Mutating a nanobody against a DUF1524 domain-containing protein

The surface this nanobody covered was a helix face, an exposed strand edge and their neighbouring loops on a DUF1524 domain-containing protein from Actinomycetota. All structures and effects below came from comparing computed models, not from measurements.

Target sequence: MAAHTGYSRAKFSSGWGSIAQGDRTCDLRNYILTRDLTKITRKAYDWCLVATGDLKDPYTGKLIHFVRGVKTSNAVQIDHVVALSNAWGTGAQRISETSRYQLANDPLNLLAVDGPTNSSKSDKDASLFLPRVGYQCKYVARQLAVKKRYKLWVTSPEKSAMLRVLNTCPKQNLP

Starting nanobody: EVQLVESGGGLVQAGGSLRLSCVASGIDISIYSMAWYRQPPGNERDWVATIFGGVIILADSVKGRFTVSRDNAKNTLYLQMNSLEPEDTATYYCWDEQNKIWGQGTLVTVSS

Folding the sequences together gives this model.
Amino acid sequence: MAAHTGYSRAKFSSGWGSIAQGDRTCDLRNYILTRDLTKITRKAYDWCLVATGDLKDPYTGKLIHFVRGVKTSNAVQIDHVVALSNAWGTGAQRISETSRYQLANDPLNLLAVDGPTNSSKSDKDASLFLPRVGYQCKYVARQLAVKKRYKLWVTSPEKSAMLRVLNTCPKQNLP
Amino acid sequence: EVQLVESGGGLVQAGGSLRLSCVASGIDISIYSMAWYRQPPGNERDWVATIFGGVIILADSVKGRFTVSRDNAKNTLYLQMNSLEPEDTATYYCWDEQNKIWGQGTLVTVSS
Repeated sequence: MAAHTGYSRAKFSSGWGSIAQGDRTCDLRNYILTRDLTKITRKAYDWCLVATGDLKDPYTGKLIHFVRGVKTSNAVQIDHVVALSNAWGTGAQRISETSRYQLANDPLNLLAVDGPTNSSKSDKDASLFLPRVGYQCKYVARQLAVKKRYKLWVTSPEKSAMLRVLNTCPKQNLP
Repeated sequence: EVQLVESGGGLVQAGGSLRLSCVASGIDISIYSMAWYRQPPGNERDWVATIFGGVIILADSVKGRFTVSRDNAKNTLYLQMNSLEPEDTATYYCWDEQNKIWGQGTLVTVSS
């Protein structure tokens, strides 16, 4: 594991990028909400903004009713499945700044999840945080796909935890 | 051999617009991560924008004023610059992240 000196979120970007969504360009947060929620409604004044929707939270299995608002939006957060701080310590400090911007804005590394669970996950790797059992195989596979794409490594404890999970799902493919 | 050729630079008054082009050969820009950088006179190159897989990321200093697009049939990357300010004066470069290749640059001068 490389040192964390020099890490800051600014090394990865200062906000969400954008992406085409139909005939419009929307911010990535709302794109991921559109991708991951069901029964979506949108704001009349701005089609990109998801107003409501239902999340079957992959990390806890809970059904969360997302409602956009100052006090309600944080119930669903967009997680960097490989946390940016973990990426920095496992190789992102050795790749280009452009690749770091991509890592932070890559839909492969982005997932709509339960806000409190996202806060608890923080920057932990698979040795320190795993979601509910029924999602662990997909979670580990997604983390490995991200780390492969951006030439990141896994630490020994992380590898051991990932192997324990993957031994329960020998047919799991990388996304 | 990968080559990137920028064009479209010039002199423009503050508040004006320019569209820069980066024609690529030897790569398929629809697959690759591409970026725009700029180098103000006497300064280092600064990142301006990145496009990859349909995702566009802009530097804070240009958000709302610049947009990035590409024409896959012409293998060309565009930087649309609106509401130009004197601080946007720089040589603008196209960058191929995969092959680590710079274009030759195109000069943009914004007068007040």

Numbering is sequential along each chain, with no antibody scheme. At the start, the binder's CDR2 paired backbone to backbone with target S18, while binder S33, Y37, W47, T50, F52 and E97 met the target stretch from S96 to D106. Each candidate was made from the best design so far, which I call the template. Mutations always refer to the binder.

With G54->L, I56->F, I57->V and E97->N, the binder was expected to bind more tightly. Binder L54 packed against target I19 and formed a backbone hydrogen bond with A20, both of which glycine had only grazed. Binder F56 added packing on target S18 and T25, while V57 traded target Y101 for G17. In CDR3, N97 kept glutamate's hydrogen bonds to target S96 and S99, and binder W95 gained contact with target T98. Longer strand pairing plausibly helped, though no mutation was isolated. This became the template.

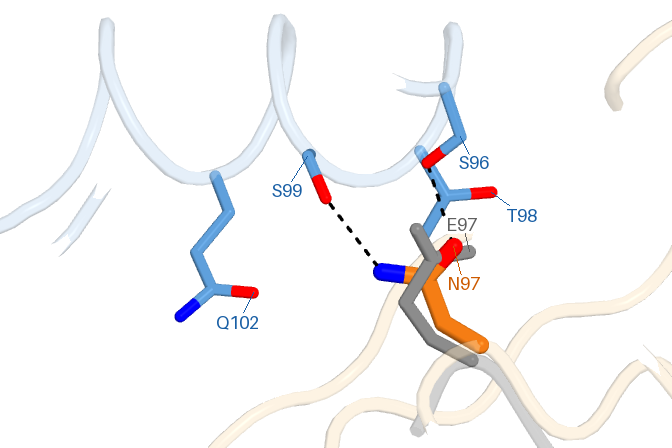
E97->N, with the old side chain in gray, the new one in orange and target S96, T98, S99 and Q102 in blue. Dashes in these pictures mark polar contacts in a single prediction; the discussion ignores those that don't recur across predictions.

Next came F52->E, V55->L, F56->L and N97->L: predicted binding worsened sharply. The candidate could not be placed reliably, so only the old contacts offered clues. Binder F52 had rested on target Q102, N105 and D106, and binder V55 on the hydrophobic target residues I19, L28 and P107. Swapping the ring for a charge may have hurt, as may putting leucine, whose side chain cannot hydrogen bond, at 97.

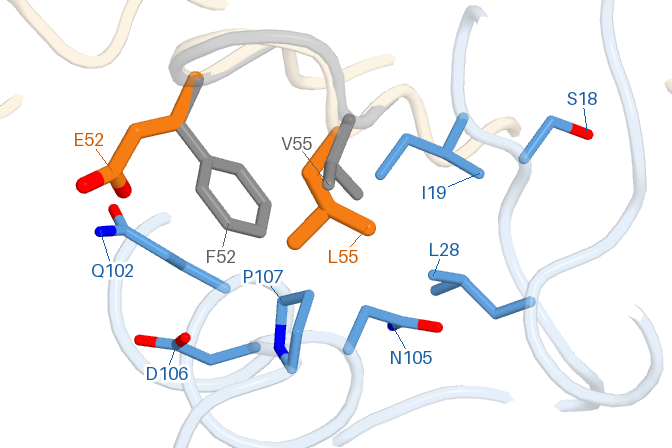
V55->L and F52->E, overlaid on the template's pose near target I19, L28, Q102 and P107.

The binder bearing S33->T was modelled to engage the target more tightly than the template did. This CDR1 residue kept its hydrogen bond to target Q102 and now packed against it too. Threonine is serine plus a methyl group, which apparently added contact without displacing the hydroxyl. The mutation was carried forward.

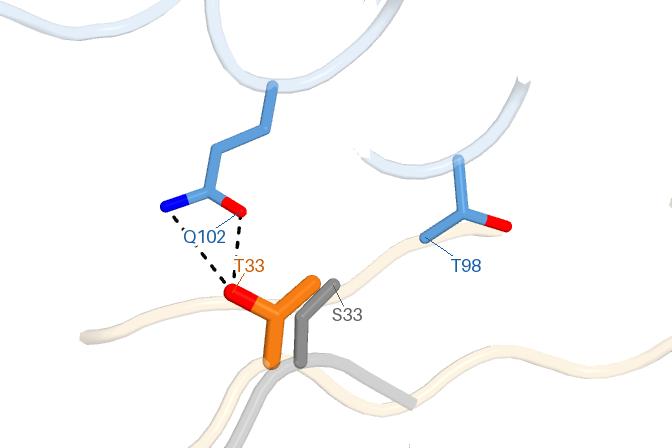
S33->T beside target T98 and Q102.

Together, G53->D, L58->Y and Q98->N pushed predicted binding upward. Binder positions 53 in CDR2 and 98 in CDR3 made no lasting target contact before or after, and Y58 only brushed target S14. Binder F56 even lost its packing on target S18 and T25. The contacts did not explain the gain, but all three mutations joined the template.

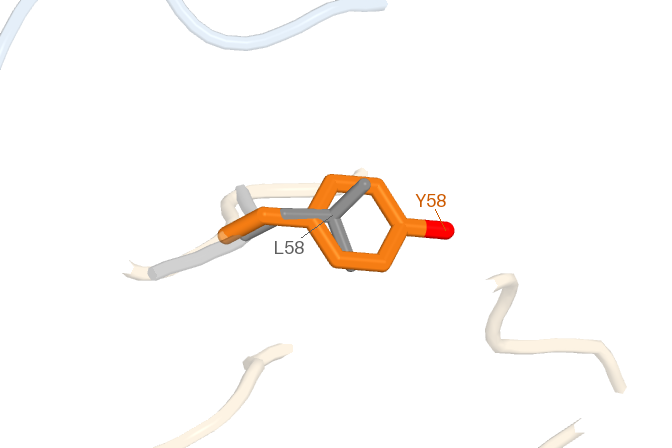
L58->Y, with no target residue near enough to draw.

With T33->I, the binder was expected to bind less tightly. Isoleucine still packed on target Q102 but had no hydroxyl to hydrogen bond with it. Serine had offered the bond alone and isoleucine the packing alone, so threonine, which stayed, probably beat them by supplying both.

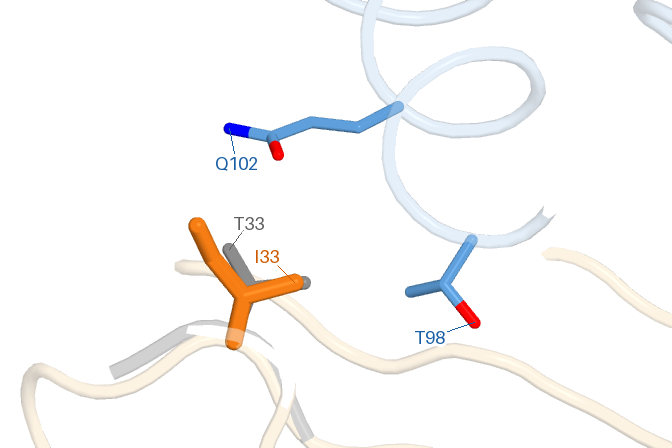
T33->I beside target T98 and Q102.

The next mutation was F56->D, in CDR2: computed binding worsened greatly. Aspartate kept the backbone bond to target S18 and packed against it, yet two hydrogen bonds vanished elsewhere, from binder Y37 to target E97 and from binder K63 to the backbone of target S14. A charge is costly to shield from water, and one at this strand edge may have shifted how the whole nanobody sat.

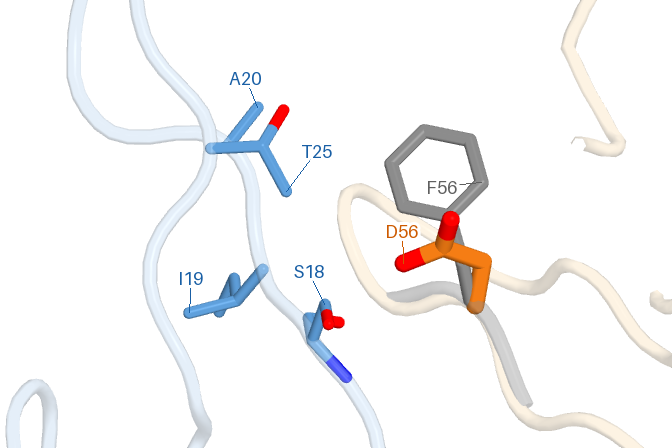
F56->D near target S18, I19, A20 and T25.

The candidate bearing I29->V, Y32->H, F56->L and N97->D was predicted to engage the target about as tightly as the template did. The two CDR1 positions stayed clear of the target. Binder L56 preserved the backbone bond to target S18, and D97 the hydrogen bonds to target S96 and S99, as suits a side chain shaped like asparagine. An aromatic ring at 56 therefore seemed dispensable. The template stayed as it was.

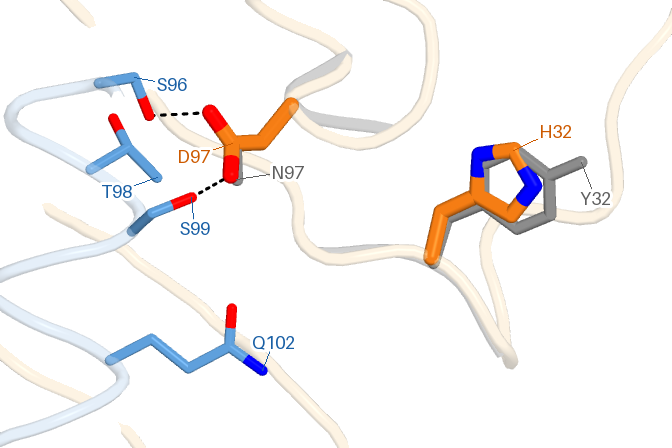
N97->D and Y32->H, with target S96, T98, S99 and Q102.

Basically, L54->R left predicted binding where it was. Arginine kept this CDR2 position's backbone pairing with target A20, packed on target I19, and added hydrogen bonds to the target's A20 backbone and Y31. The cost of ordering and desolvating a long, charged side chain may have cancelled those gains. Leucine was retained.

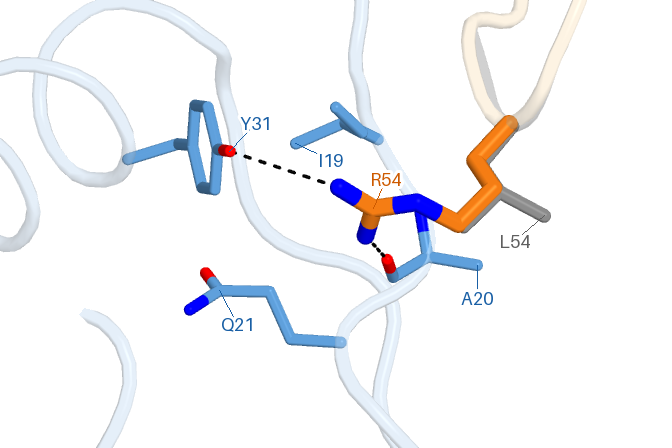
L54->R near target I19, A20, Q21 and Y31.

With V55->Q, F56->G and W95->N, the binder was expected to bind far less tightly. No dependable bound arrangement emerged. Glutamine would bring a polar amide to the greasy patch of target I19, L28 and P107, glycine could loosen the CDR2 backbone facing target S18, and asparagine lacks the broad ring that had covered target T98. Any of these could have contributed.

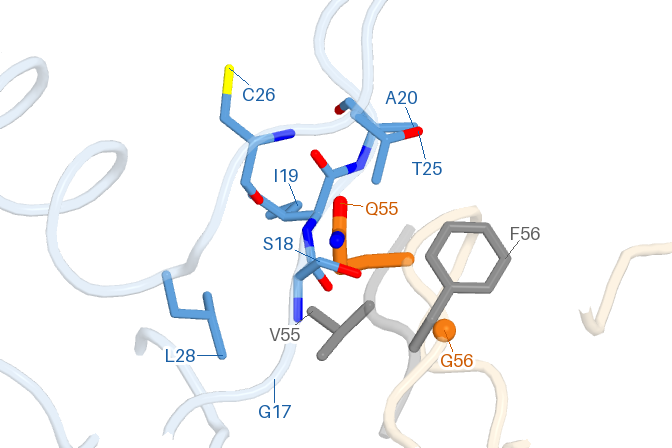
V55->Q and F56->G, overlaid on the template's pose near target S18, I19, T25 and L28.

Then came F52->Y, F56->Y, Y58->R and W95->L: modelled binding fell steeply. Binder Y52 held on to target Q102 but lost N105 and D106, and L95 hardly reached target T98. In return, binder Y56 packed on target S18 and T25, and R58 made a hydrogen bond through its backbone to target S14. The thinner packing along the helix likely outweighed those additions.

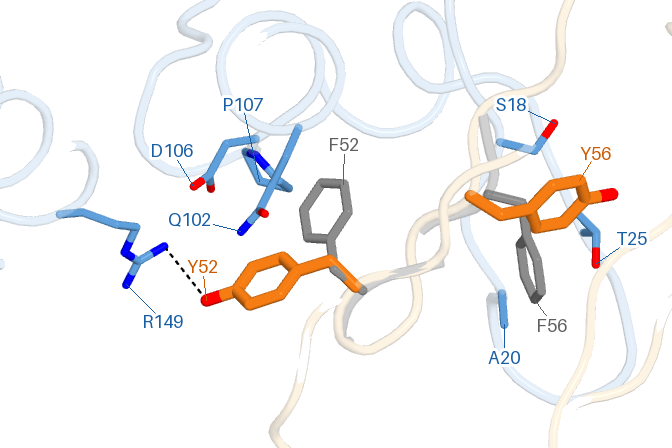
F52->Y and F56->Y, with target S18, T25, Q102 and D106.

The binder bearing T33->S, L54->I, V57->L and Y58->R was computed to hold the target much more weakly than the template did. Binder S33 gave up packing on target Q102. Binder I54 lay against target I19 and Y31 but lost the backbone bond to A20, and neither binder R58 nor K63 kept its link to target S14. Binder L57 and F56 both gained packing, which suggested that more touching surface could not replace those specific interactions.

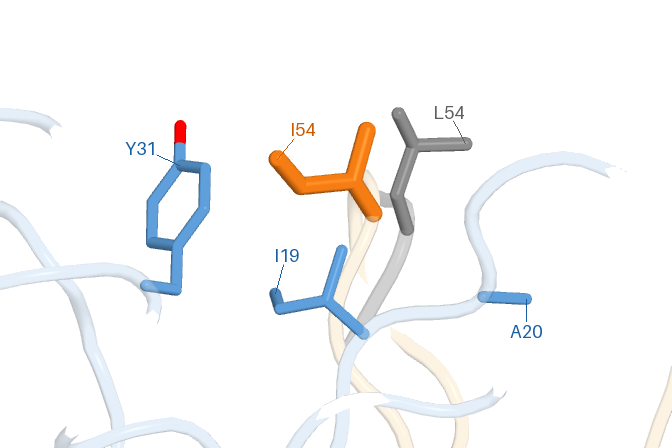
L54->I near target I19, A20 and Y31.

In combination, F52->S, F56->E and K100->S drove predicted binding far downward. The model found no convincing placement. Serine is too small to cover target Q102, N105 and D106 as phenylalanine had, and glutamate again put an acid opposite target S18. Binder K100, in CDR3, had only skimmed target S96 and S99, making it a less obvious suspect.

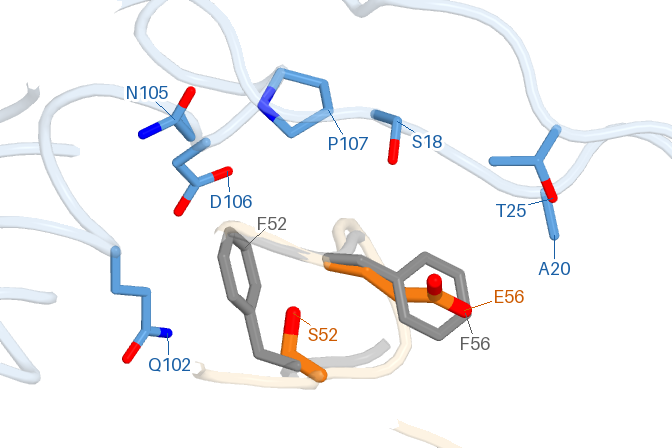
F52->S and F56->E, overlaid on the template's pose near target S18, Q102, N105 and D106.

With T33->Q, A35->V, F56->L and V57->T, the binder was expected to bind much less tightly, and its position on the target became uncertain. The two larger CDR1 side chains might have crowded target Q102 and T98, while threonine added polarity where valine had packed on target N105. Leucine at 56 had been tolerated in another combination, so I would suspect the other three first.

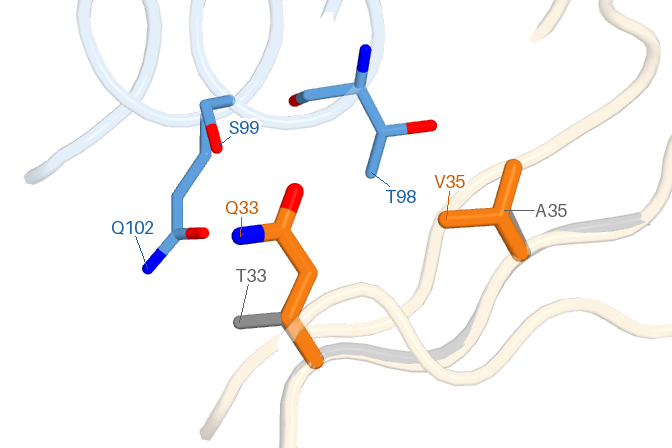
T33->Q and A35->V, overlaid on the template's pose near target T98, S99 and Q102.

Another candidate combined T50->S, L54->G, F56->Q and V57->S, all in CDR2: predicted binding dropped heavily. There was no trustworthy complex to inspect. The serines removed carbon that had rested on target T98 and N105, and glycine at 54 had lacked the backbone bond to target A20 in the starting design. The loop had plausibly become too flexible and polar.

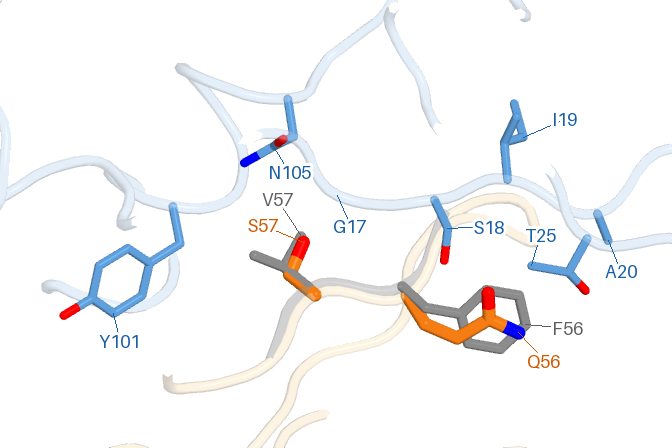
V57->S and F56->Q, overlaid on the template's pose near target G17, S18, Y101 and N105.

The binder bearing F52->K, L54->F and V55->Y was predicted to engage the target far less tightly than the template did. Its new contacts could not be read with confidence. Lysine replaced the flat ring over target Q102, N105 and D106 with a flexible charge, and tyrosine may have been too bulky for valine's place among target I19, L28 and P107. The effect of binder F54 could not be separated out.

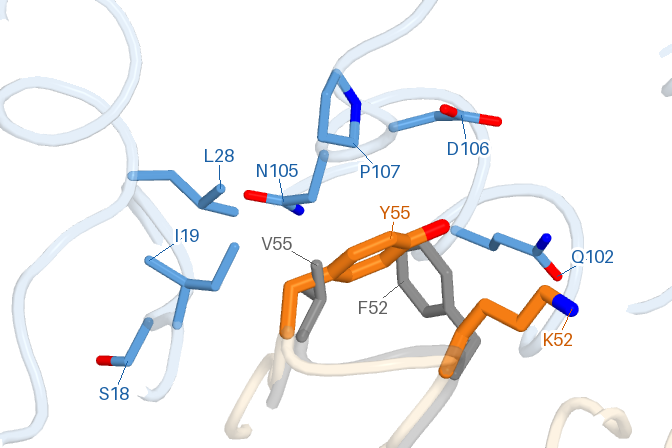
V55->Y and F52->K, with target I19, L28, Q102 and P107.

The best design overall carried S33->T, G53->D, G54->L, I56->F, I57->V, L58->Y, E97->N and Q98->N. It was predicted to bind far better than the starting nanobody, with a confidently modelled interface.

Final sequence: EVQLVESGGGLVQAGGSLRLSCVASGIDISIYTMAWYRQPPGNERDWVATIFDLVFVYADSVKGRFTVSRDNAKNTLYLQMNSLEPEDTATYYCWDNNNKIWGQGTLVTVSS

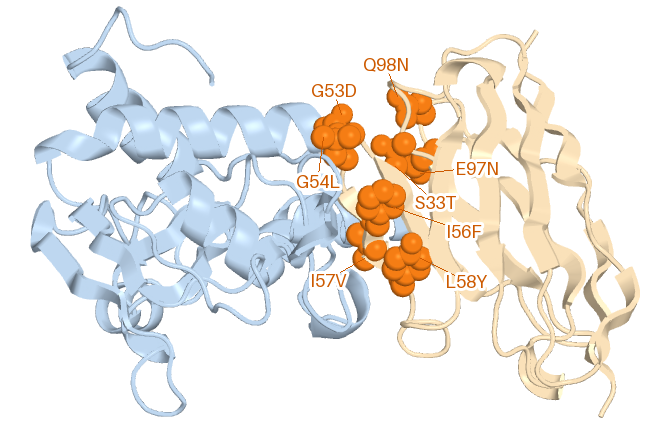
The final complex, with the target in pale blue, the binder in pale orange and side chains that differ from the start as orange spheres.

Along the target's helix, the predictions favored small polar side chains surrounded by aromatic ones. That meant threonine at binder 33 to both bond with and pack on target Q102, and asparagine or aspartate at binder 97 for target S96 and S99. Binder Y37, T50 and W95 met target T98, W47 covered target Y101, and F52 spanned target Q102, N105 and D106.

Along the strand, they favored backbone pairing from binder 54 and 56 to target A20 and S18, with leucine or arginine at 54, a hydrophobic phenylalanine or leucine at 56, and compact valines at 55 and 57. Binder D60 and K63 secured target S14 nearby. The clearest things to avoid were aspartate at 56 and losing the hydroxyl at 33. Every candidate that replaced binder F52, V55 or W95 was also predicted to be far worse, though always alongside other mutations, so I would keep those while treating their individual importance as an inference.